Interface mutations in an antibody Fv against a bacterial FeoA-like domain

The starting design is an antibody Fv modelled with its heavy chain (HC) lying mainly against the loops of a bacterial ferrous iron transporter FeoA-like domain-containing protein, and its light chain (LC) against the neighbouring strands and C-terminal tail. All structures and outcomes here come from computation rather than experiment.

Target sequence: MSRLATGEHATILSFGGGRAVQNRLASLGFTPGVHVDMAQNYGFGPLIVTVRGTRVALGRGEAAQIMVRPRAE

Starting design: VH: QVQLVQSGAEVKKPGASVKVSCKASGYTFTEFPIHWVRQAPGQGLEWMGRIAPIDGRTKYAPRLQDRVTMTRDTSTSTVYMELSSLRSEDTAVYYCARNTFPAPMAYWGQGTTVTVSS VL: DVVMTQSPLSLPVTLGQPASISCKSSQSLLDDEGNNKLHWFQQRPGQSPRRLIYKASNRDSGVPDRFSGSGSGTDFTLKISRVEAEDVGVYYCMQSIENTKTFGQGTRLEIK

Here is the predicted structure of the unmutated complex.
């Protein structure tokens, strides 16, 4: 996820990290098969992602744990 | 403020290569993909491909993928488009264009004329 | 590749009269979020293209409100309510539903 450019879309495939990370991300709406939009990714610092109609701020470490299938814009 | 400034006009012979640059300013270079679009004299727009400067991922038009290469240099905020094995039908104006969040190709460079003649 | 077909290819209009440009795609441009991935561009003589309308109906900043876009799925229309001299140029539709972007052939708008 951390490599999605601003304005790109993707589908969540899987998670890295342990169960605590997976449970936290799932509670924010990040589950396999869900569509996500990258609202802001400068390439550094926090990302802003739209998931299930909600904007969620992610750290780059968290975003790197989310495996996605991107669709380029 | 967002600006895309392209390299100058080029004259090439058939069989040569050309490398056109597009220098971005006024925004965080790695945030948005940049496309390349060309226009032969009196003709329409042809999409050539795009590059995501965040990691260098590319997609090319199938018709050109054998001959086109797009790269970026994050230290100079510059993307490059290289077209090899030039033919006379490659004579065109070449544009770079940057996405905005909602949709592609909002900001355009001034264009670079490439002339291929024998 | 998604084929984009514009009509007419040449559009002479009288100043102050409306103009309408059609764009048809070989497949639906509607994504699973309800967005039509169809965009309109204007190219004035001697200039770079300019995005006018994104996602079928959203005007870009600085685009006069006499420009409007409509349509969904495979059939789209760009309308100019009252043509002005500065509107002379070539208009292109473009799809972004696929990674490989494709433009329509262009519609040349001229004042008769």
């Amino acid at each position: 996820m951390s490599r999605l450019a601003t304005g790109e879309h993707a589908t969540i495939l899987s998670f890295g990290g342990g169960r605590a990370v997976q449970n936290r991300l799932a509670s924010l709406g990040f589950t396999p098969g869900v569509h996500v939009d990258m609202a802001q990714n400068y390439g550094f610092g926090p990302l802003i992602v739209t998931v299930r109609g909600t904007r969620v701020a992610l750290g780059r470490g968290e975003a790197a744990q989310i495996m996605v299938r991107p669709r380029a814009e | 403020q967002v600006q895309l400034v392209q390299s100058g006009a080029e004259v090439k012979k058939p069989g040569a290569s050309v490398k056109v640059s597009c220098k971005a300013s006024g925004y965080t270079f790695t945030e948005f993909p940049i496309h390349w679009v060309r226009q032969a004299p009196g003709q329409g727009l042809e999409w050539m491909g795009r590059i995501a400067p965040i990691d260098g991922r590319t997609k090319y038009a199938p018709r050109l993928q054998d001959r086109v290469t797009m790269t970026r240099d994050t230290s100079t905020s510059t993307v490059y488009m290289e077209l090899s094995s030039l033919r006379s039908e490659d004579t065109a104006v070449y544009y770079c264009a940057r996405n905005t969040f909602p949709a592609p190709m909002a900001y355009w460079g001034q264009g670079t004329t490439v002339t291929v003649s024998s | 590749d998604v084929v984009m077909t514009q009509s007419p290819l040449s559009l002479p209009v009288t100043l102050g009269q409306p103009a309408s440009i059609s764009c048809k795609s070989s497949q639906s441009l509607l994504d699973d979020e309800g967005n039509n991935k169809l965009h309109w561009f204007q190219q004035r003589p001697g200039q770079s293209p300019r995005r006018l309308i994104y996602k079928a109906s959203n005007r870009d900043s600085g685009v006069p409100d006499r420009f409007s876009g409509s349509g969904s799925g495979t059939d789209f229309t760009l309308k100019i309510s009252r043509v002005e001299a500065e509107d002379v140029g070539v208009y292109y539709c473009m799809q972004s539903i696929e990674n490989t972007k494709t433009f329509g052939q262009g519609t040349r708008l001229e004042i008769k």

Numbering is sequential along each chain, and residues without an HC or LC label belong to the target. Each variant is compared with the template, the best design up to that point.

The first variant carries HC E31T. In CDR-H1, HC E31 hydrogen-bonds to T6 through both backbone and side chain, and rests against N41 and Y42. The mutation is predicted to be very harmful, leaving no reliable binding pose. A short, branched threonine probably cannot reproduce the glutamate's reach.

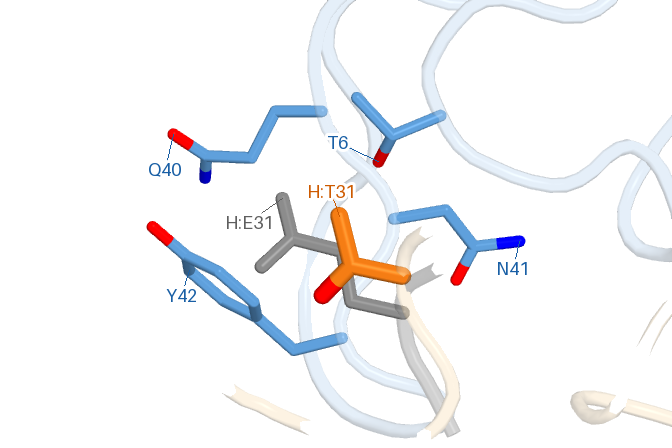
HC E31T near T6, N41 and Y42, with the old side chain in gray, the new one in orange and target residues in blue. Each close-up shows one of several predicted models, with close polar atoms joined by dashes; the text counts only contacts that most of the models share.

HC F32V and HC I54V together alter the ring lying against T6 and a CDR-H2 side chain touching R3 and G43. The pair is predicted to be strongly harmful, and the Fv cannot be placed with confidence. Both valines remove packing surface, so either could be responsible.

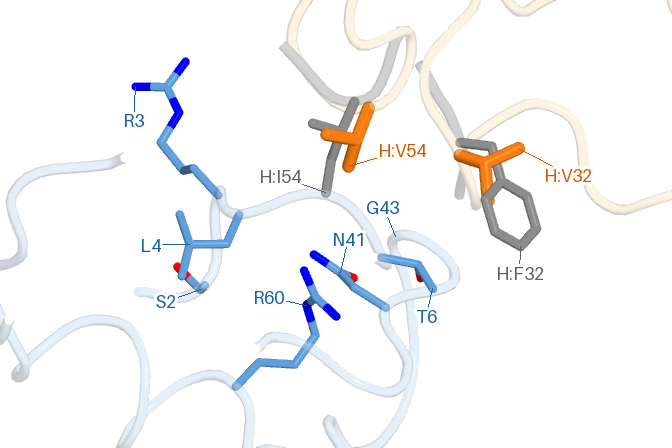
HC F32V and HC I54V with R3, T6, N41 and G43.

Next, LC E33S removes a negative charge close to D37, while LC S96R replaces a serine that grazes E73. This variant is predicted to be harmless but no improvement, and is not kept. LC S33 makes no lasting contact, whereas LC R96 lies along E73 and hydrogen-bonds to its backbone. HC R50 gains a salt bridge with E73 and HC F101 loses touch with G7, so gains and losses may cancel.

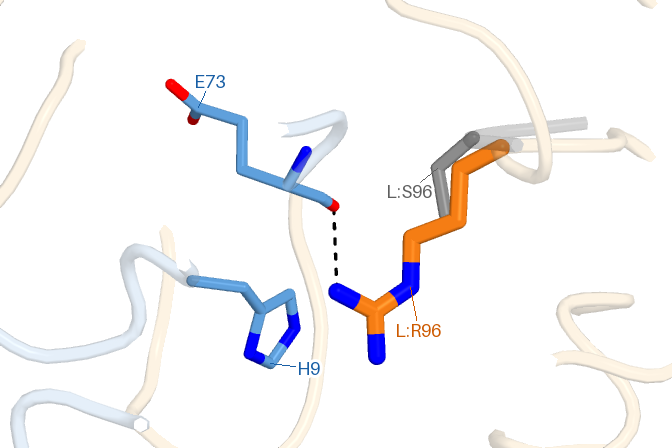
LC S96R beside H9 and E73.

HC F32E puts a charge in place of the ring on T6, and LC N99Y replaces an asparagine hydrogen-bonded to the A72 backbone. Together they are predicted to be very harmful, with no dependable pose. Lost packing and a bulky tyrosine near the tail are both plausible causes.

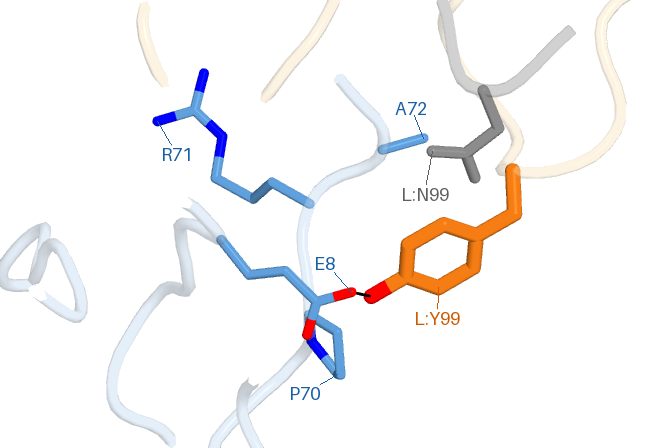
LC N99Y with E8, R71 and A72.

HC F32R changes the same T6 contact on its own. It too is predicted to be severely harmful, and no convincing complex forms. The position seems to suit a flat, nonpolar ring better than a flexible, charged chain.

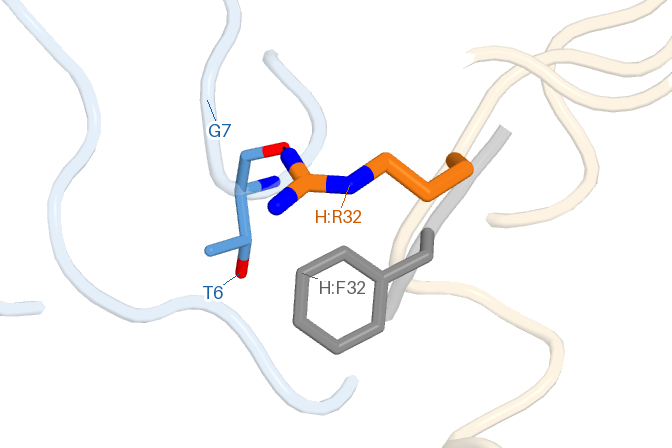
HC F32R beside T6 and G7.

Another variant combines HC E31Y, at the glutamate bonded to T6, with HC I54Q, at the contact with R3 and G43. It is predicted to be highly harmful, and its pose is uncertain. Given HC E31T, losing the glutamate may be enough, although the glutamine's share is unknown.

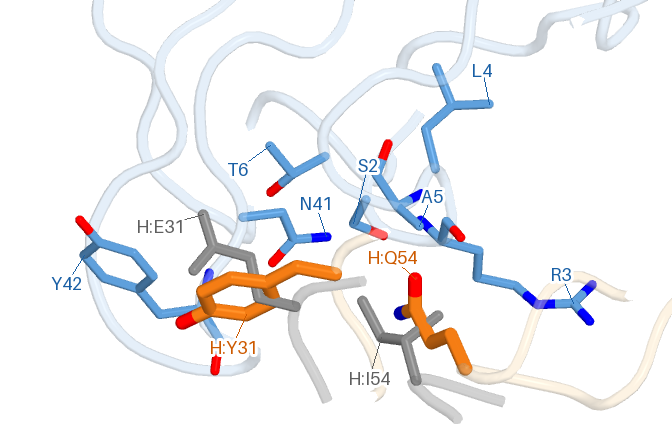
HC E31Y and HC I54Q with R3, T6, N41 and Y42.

HC R50N and HC R57G remove the arginines that form salt bridges with E8. The former also touches A72, and the latter hydrogen-bonds to the R3 backbone. The change is predicted to be very harmful and yields no trustworthy pose, suggesting that E8 needs a positive partner.

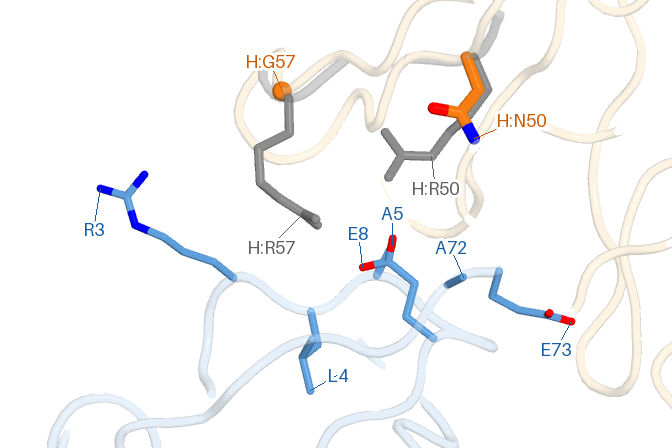
HC R50N and HC R57G with R3, E8 and A72.

HC R50V again replaces an arginine paired with E8, now alongside LC K101N, at a lysine resting on E73. Although HC R57 remains, the variant is predicted to be strongly harmful, with no settled placement. Both mutations withdraw positive charge from an acidic patch, which may explain the result.

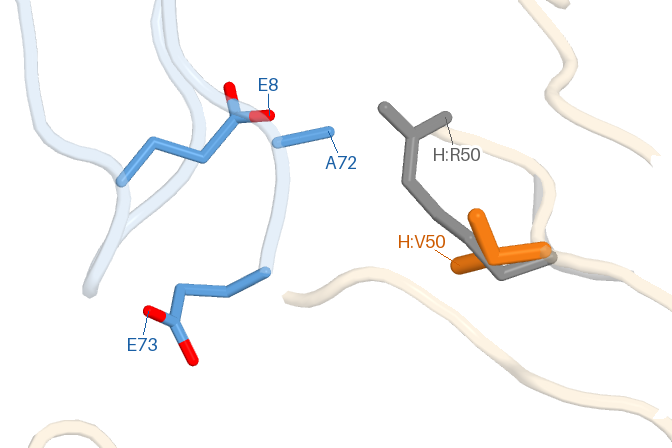
HC R50V near E8, A72 and E73, with the variant superimposed on the earlier design's pose.

HC P104I changes a CDR-H3 proline that only skims E73, and LC E33R reverses the charge beside D37. The pair is predicted to be helpful and becomes the template. HC I104 packs against E73, while LC R33 contacts H35 and forms a salt bridge with D37. Turning repulsion into attraction probably contributes, but its effect cannot be separated from the added packing.

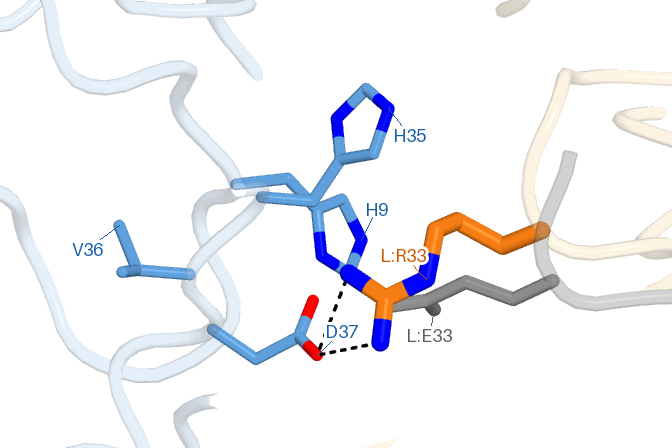
LC E33R with H9, H35 and D37.

On this template, HC F32N and HC F101V replace rings that both touch T6, the latter also covering G7 and A39. The combination is predicted to be very harmful, and no reliable pose emerges. Loss of aromatic packing around T6 is a likely cause.

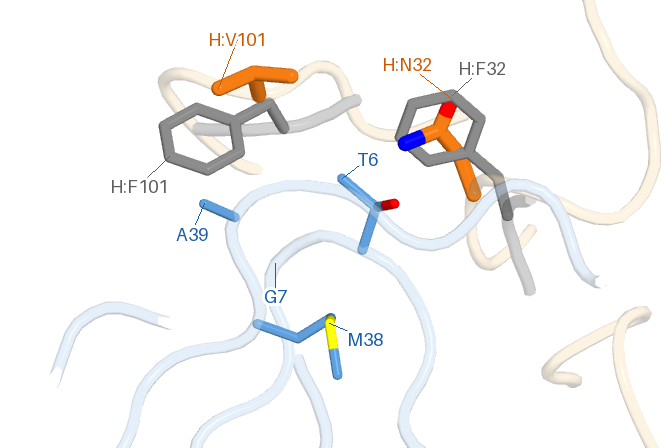
HC F32N and HC F101V with T6, G7 and A39.

HC I54M alters an isoleucine that, in the current template, contacts only G43. The mutation is predicted to be helpful and is carried forward. Methionine keeps G43 and also reaches R3 and N41, presumably because its longer, unbranched chain fits better between these loops.

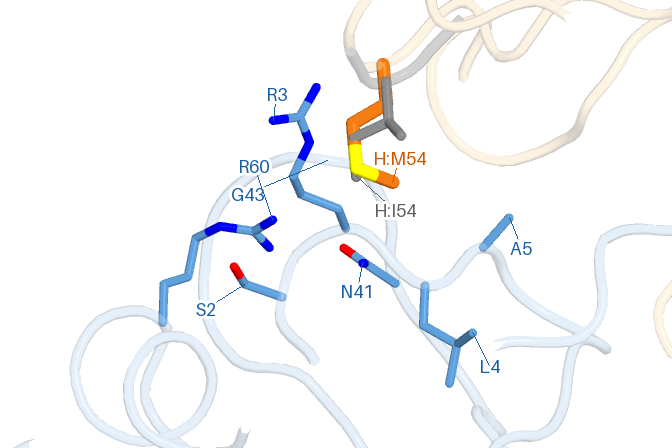
HC I54M among R3, N41 and G43.

HC T30L replaces a threonine hydrogen-bonded to the Y42 backbone, and HC F32H changes the ring on T6. This variant is predicted to be harmful and is set aside. HC L30 touches G43 instead, and HC H32 still meets T6, but HC F101 loses A39 and LC K101 loses a hydrogen bond to the A72 backbone. These losses may outweigh the relief of a like-charge approach between HC R57 and R3. Keeping a ring could explain why the harm is smaller than in the other HC F32 variants.

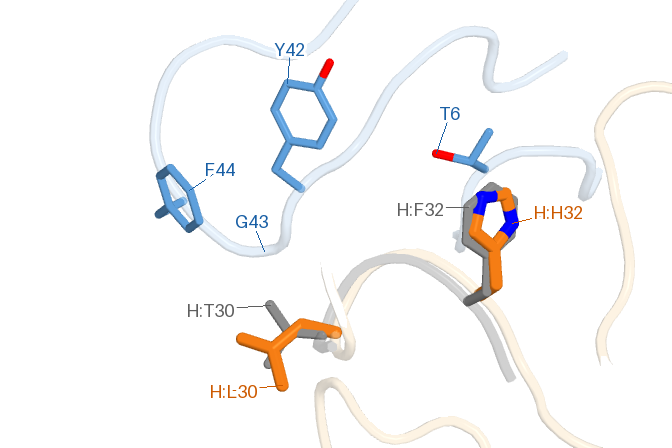
HC T30L and HC F32H with T6, Y42 and G43.

HC P33L changes the proline lying on A5, while HC F101N exchanges the ring over T6, G7 and A39 for an amide. The pair is predicted to be helpful, and both mutations join the template. HC L33 reaches E8 as well as A5, and HC N101 stays on T6 while hydrogen-bonding to the A39 backbone.

Some starting contacts that have lapsed also return: the backbone bond from HC E31 to T6, the HC R57 salt bridge with E8, and the LC D32 hydrogen bond to H35. Meanwhile, HC N99 and LC K101 lose hydrogen bonds to the tail's backbone. A ring thus appears dispensable at HC position 101, where asparagine offers a bond that the earlier valine cannot, though the leucine may share the credit.

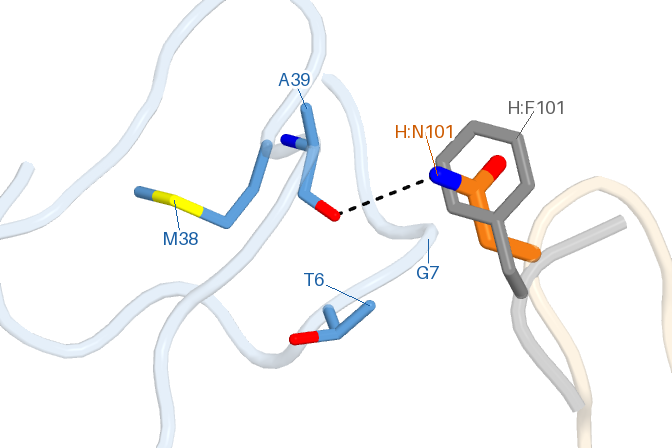
HC F101N with T6, G7 and A39.

HC M54S shortens the side chain spanning R3, N41 and G43. It is predicted to be harmful, so methionine stays. Serine merely brushes G43, and LC D32 loses its bond to H35. Together with HC I54M, this suggests that the position rewards nonpolar reach.

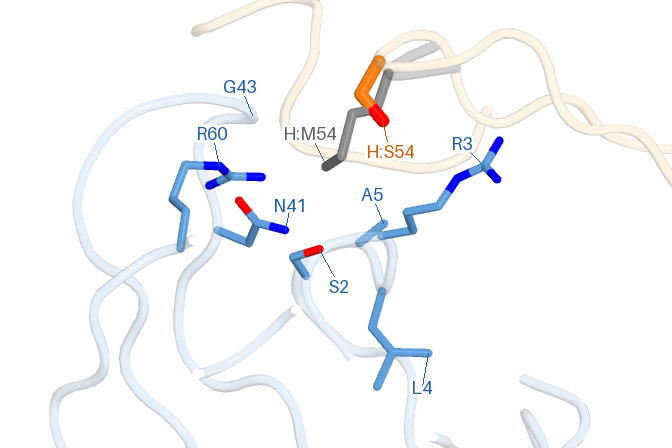
HC M54S among R3, N41 and G43.

HC A103G trims an alanine in marginal contact with E73, and LC K37Y replaces a lysine that hydrogen-bonds to H9 and forms a salt bridge with E73. Predicted to be helpful, the pair is retained. LC Y37 keeps the H9 bond and packs against E73, while HC G103 remains marginal. LC R33 takes over from LC D32 in hydrogen-bonding to H35. Tyrosine packing may compensate for the lost salt bridge, or glycine may relax CDR-H3; the contacts do not settle which.

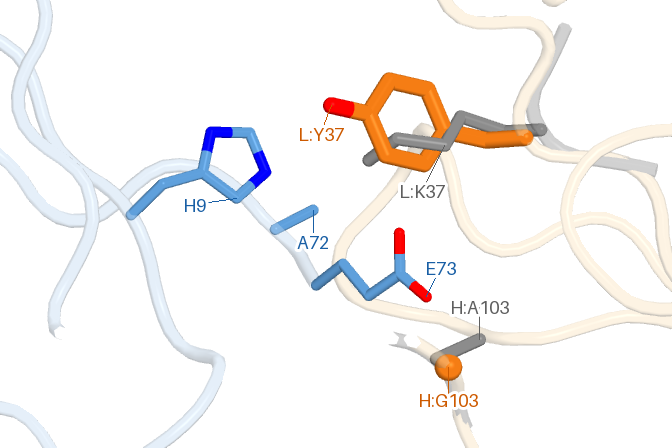
HC A103G and LC K37Y with H9, A72 and E73.

The best design overall carries HC P33L, HC I54M, HC F101N, HC A103G, HC P104I, LC E33R and LC K37Y. It is predicted to be far better than the starting design, and its interface is modelled with confidence.

Final design: VH: QVQLVQSGAEVKKPGASVKVSCKASGYTFTEFLIHWVRQAPGQGLEWMGRIAPMDGRTKYAPRLQDRVTMTRDTSTSTVYMELSSLRSEDTAVYYCARNTNPGIMAYWGQGTTVTVSS VL: DVVMTQSPLSLPVTLGQPASISCKSSQSLLDDRGNNYLHWFQQRPGQSPRRLIYKASNRDSGVPDRFSGSGSGTDFTLKISRVEAEDVGVYYCMQSIENTKTFGQGTRLEIK

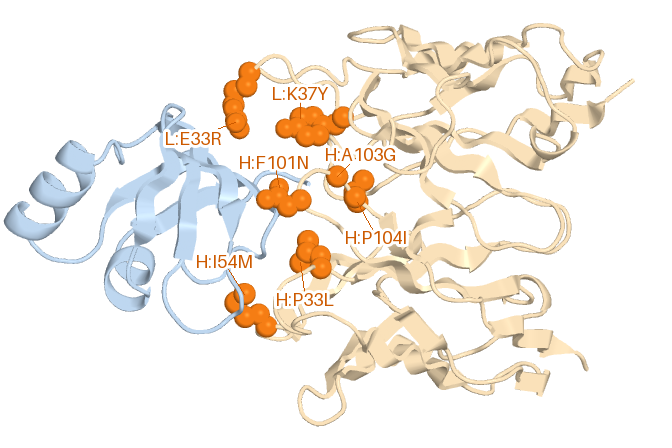
The final complex, with the target in pale blue, the binder in pale orange and side chains that differ from the start as orange spheres.

Against this target, the predictions favor a binder anchored on T6 and Y42 by a glutamate at HC 31 and a phenylalanine at HC 32, probably supported by a hydrogen-bonding threonine at HC 30. They also favor a long, nonpolar side chain at HC 54 and keeping the arginines at HC 50 and HC 57 near E8. Evidence from paired mutations supports aliphatic packing at HC 33 and HC 104, an amide at HC 101 for the A39 backbone, glycine at HC 103, a positive charge at LC 33 opposite D37, and tyrosine at LC 37 between H9 and E73. The predictions argue against replacing HC E31, putting small or charged residues at HC 32, shortening HC 54, or stripping away the arginines that face E8.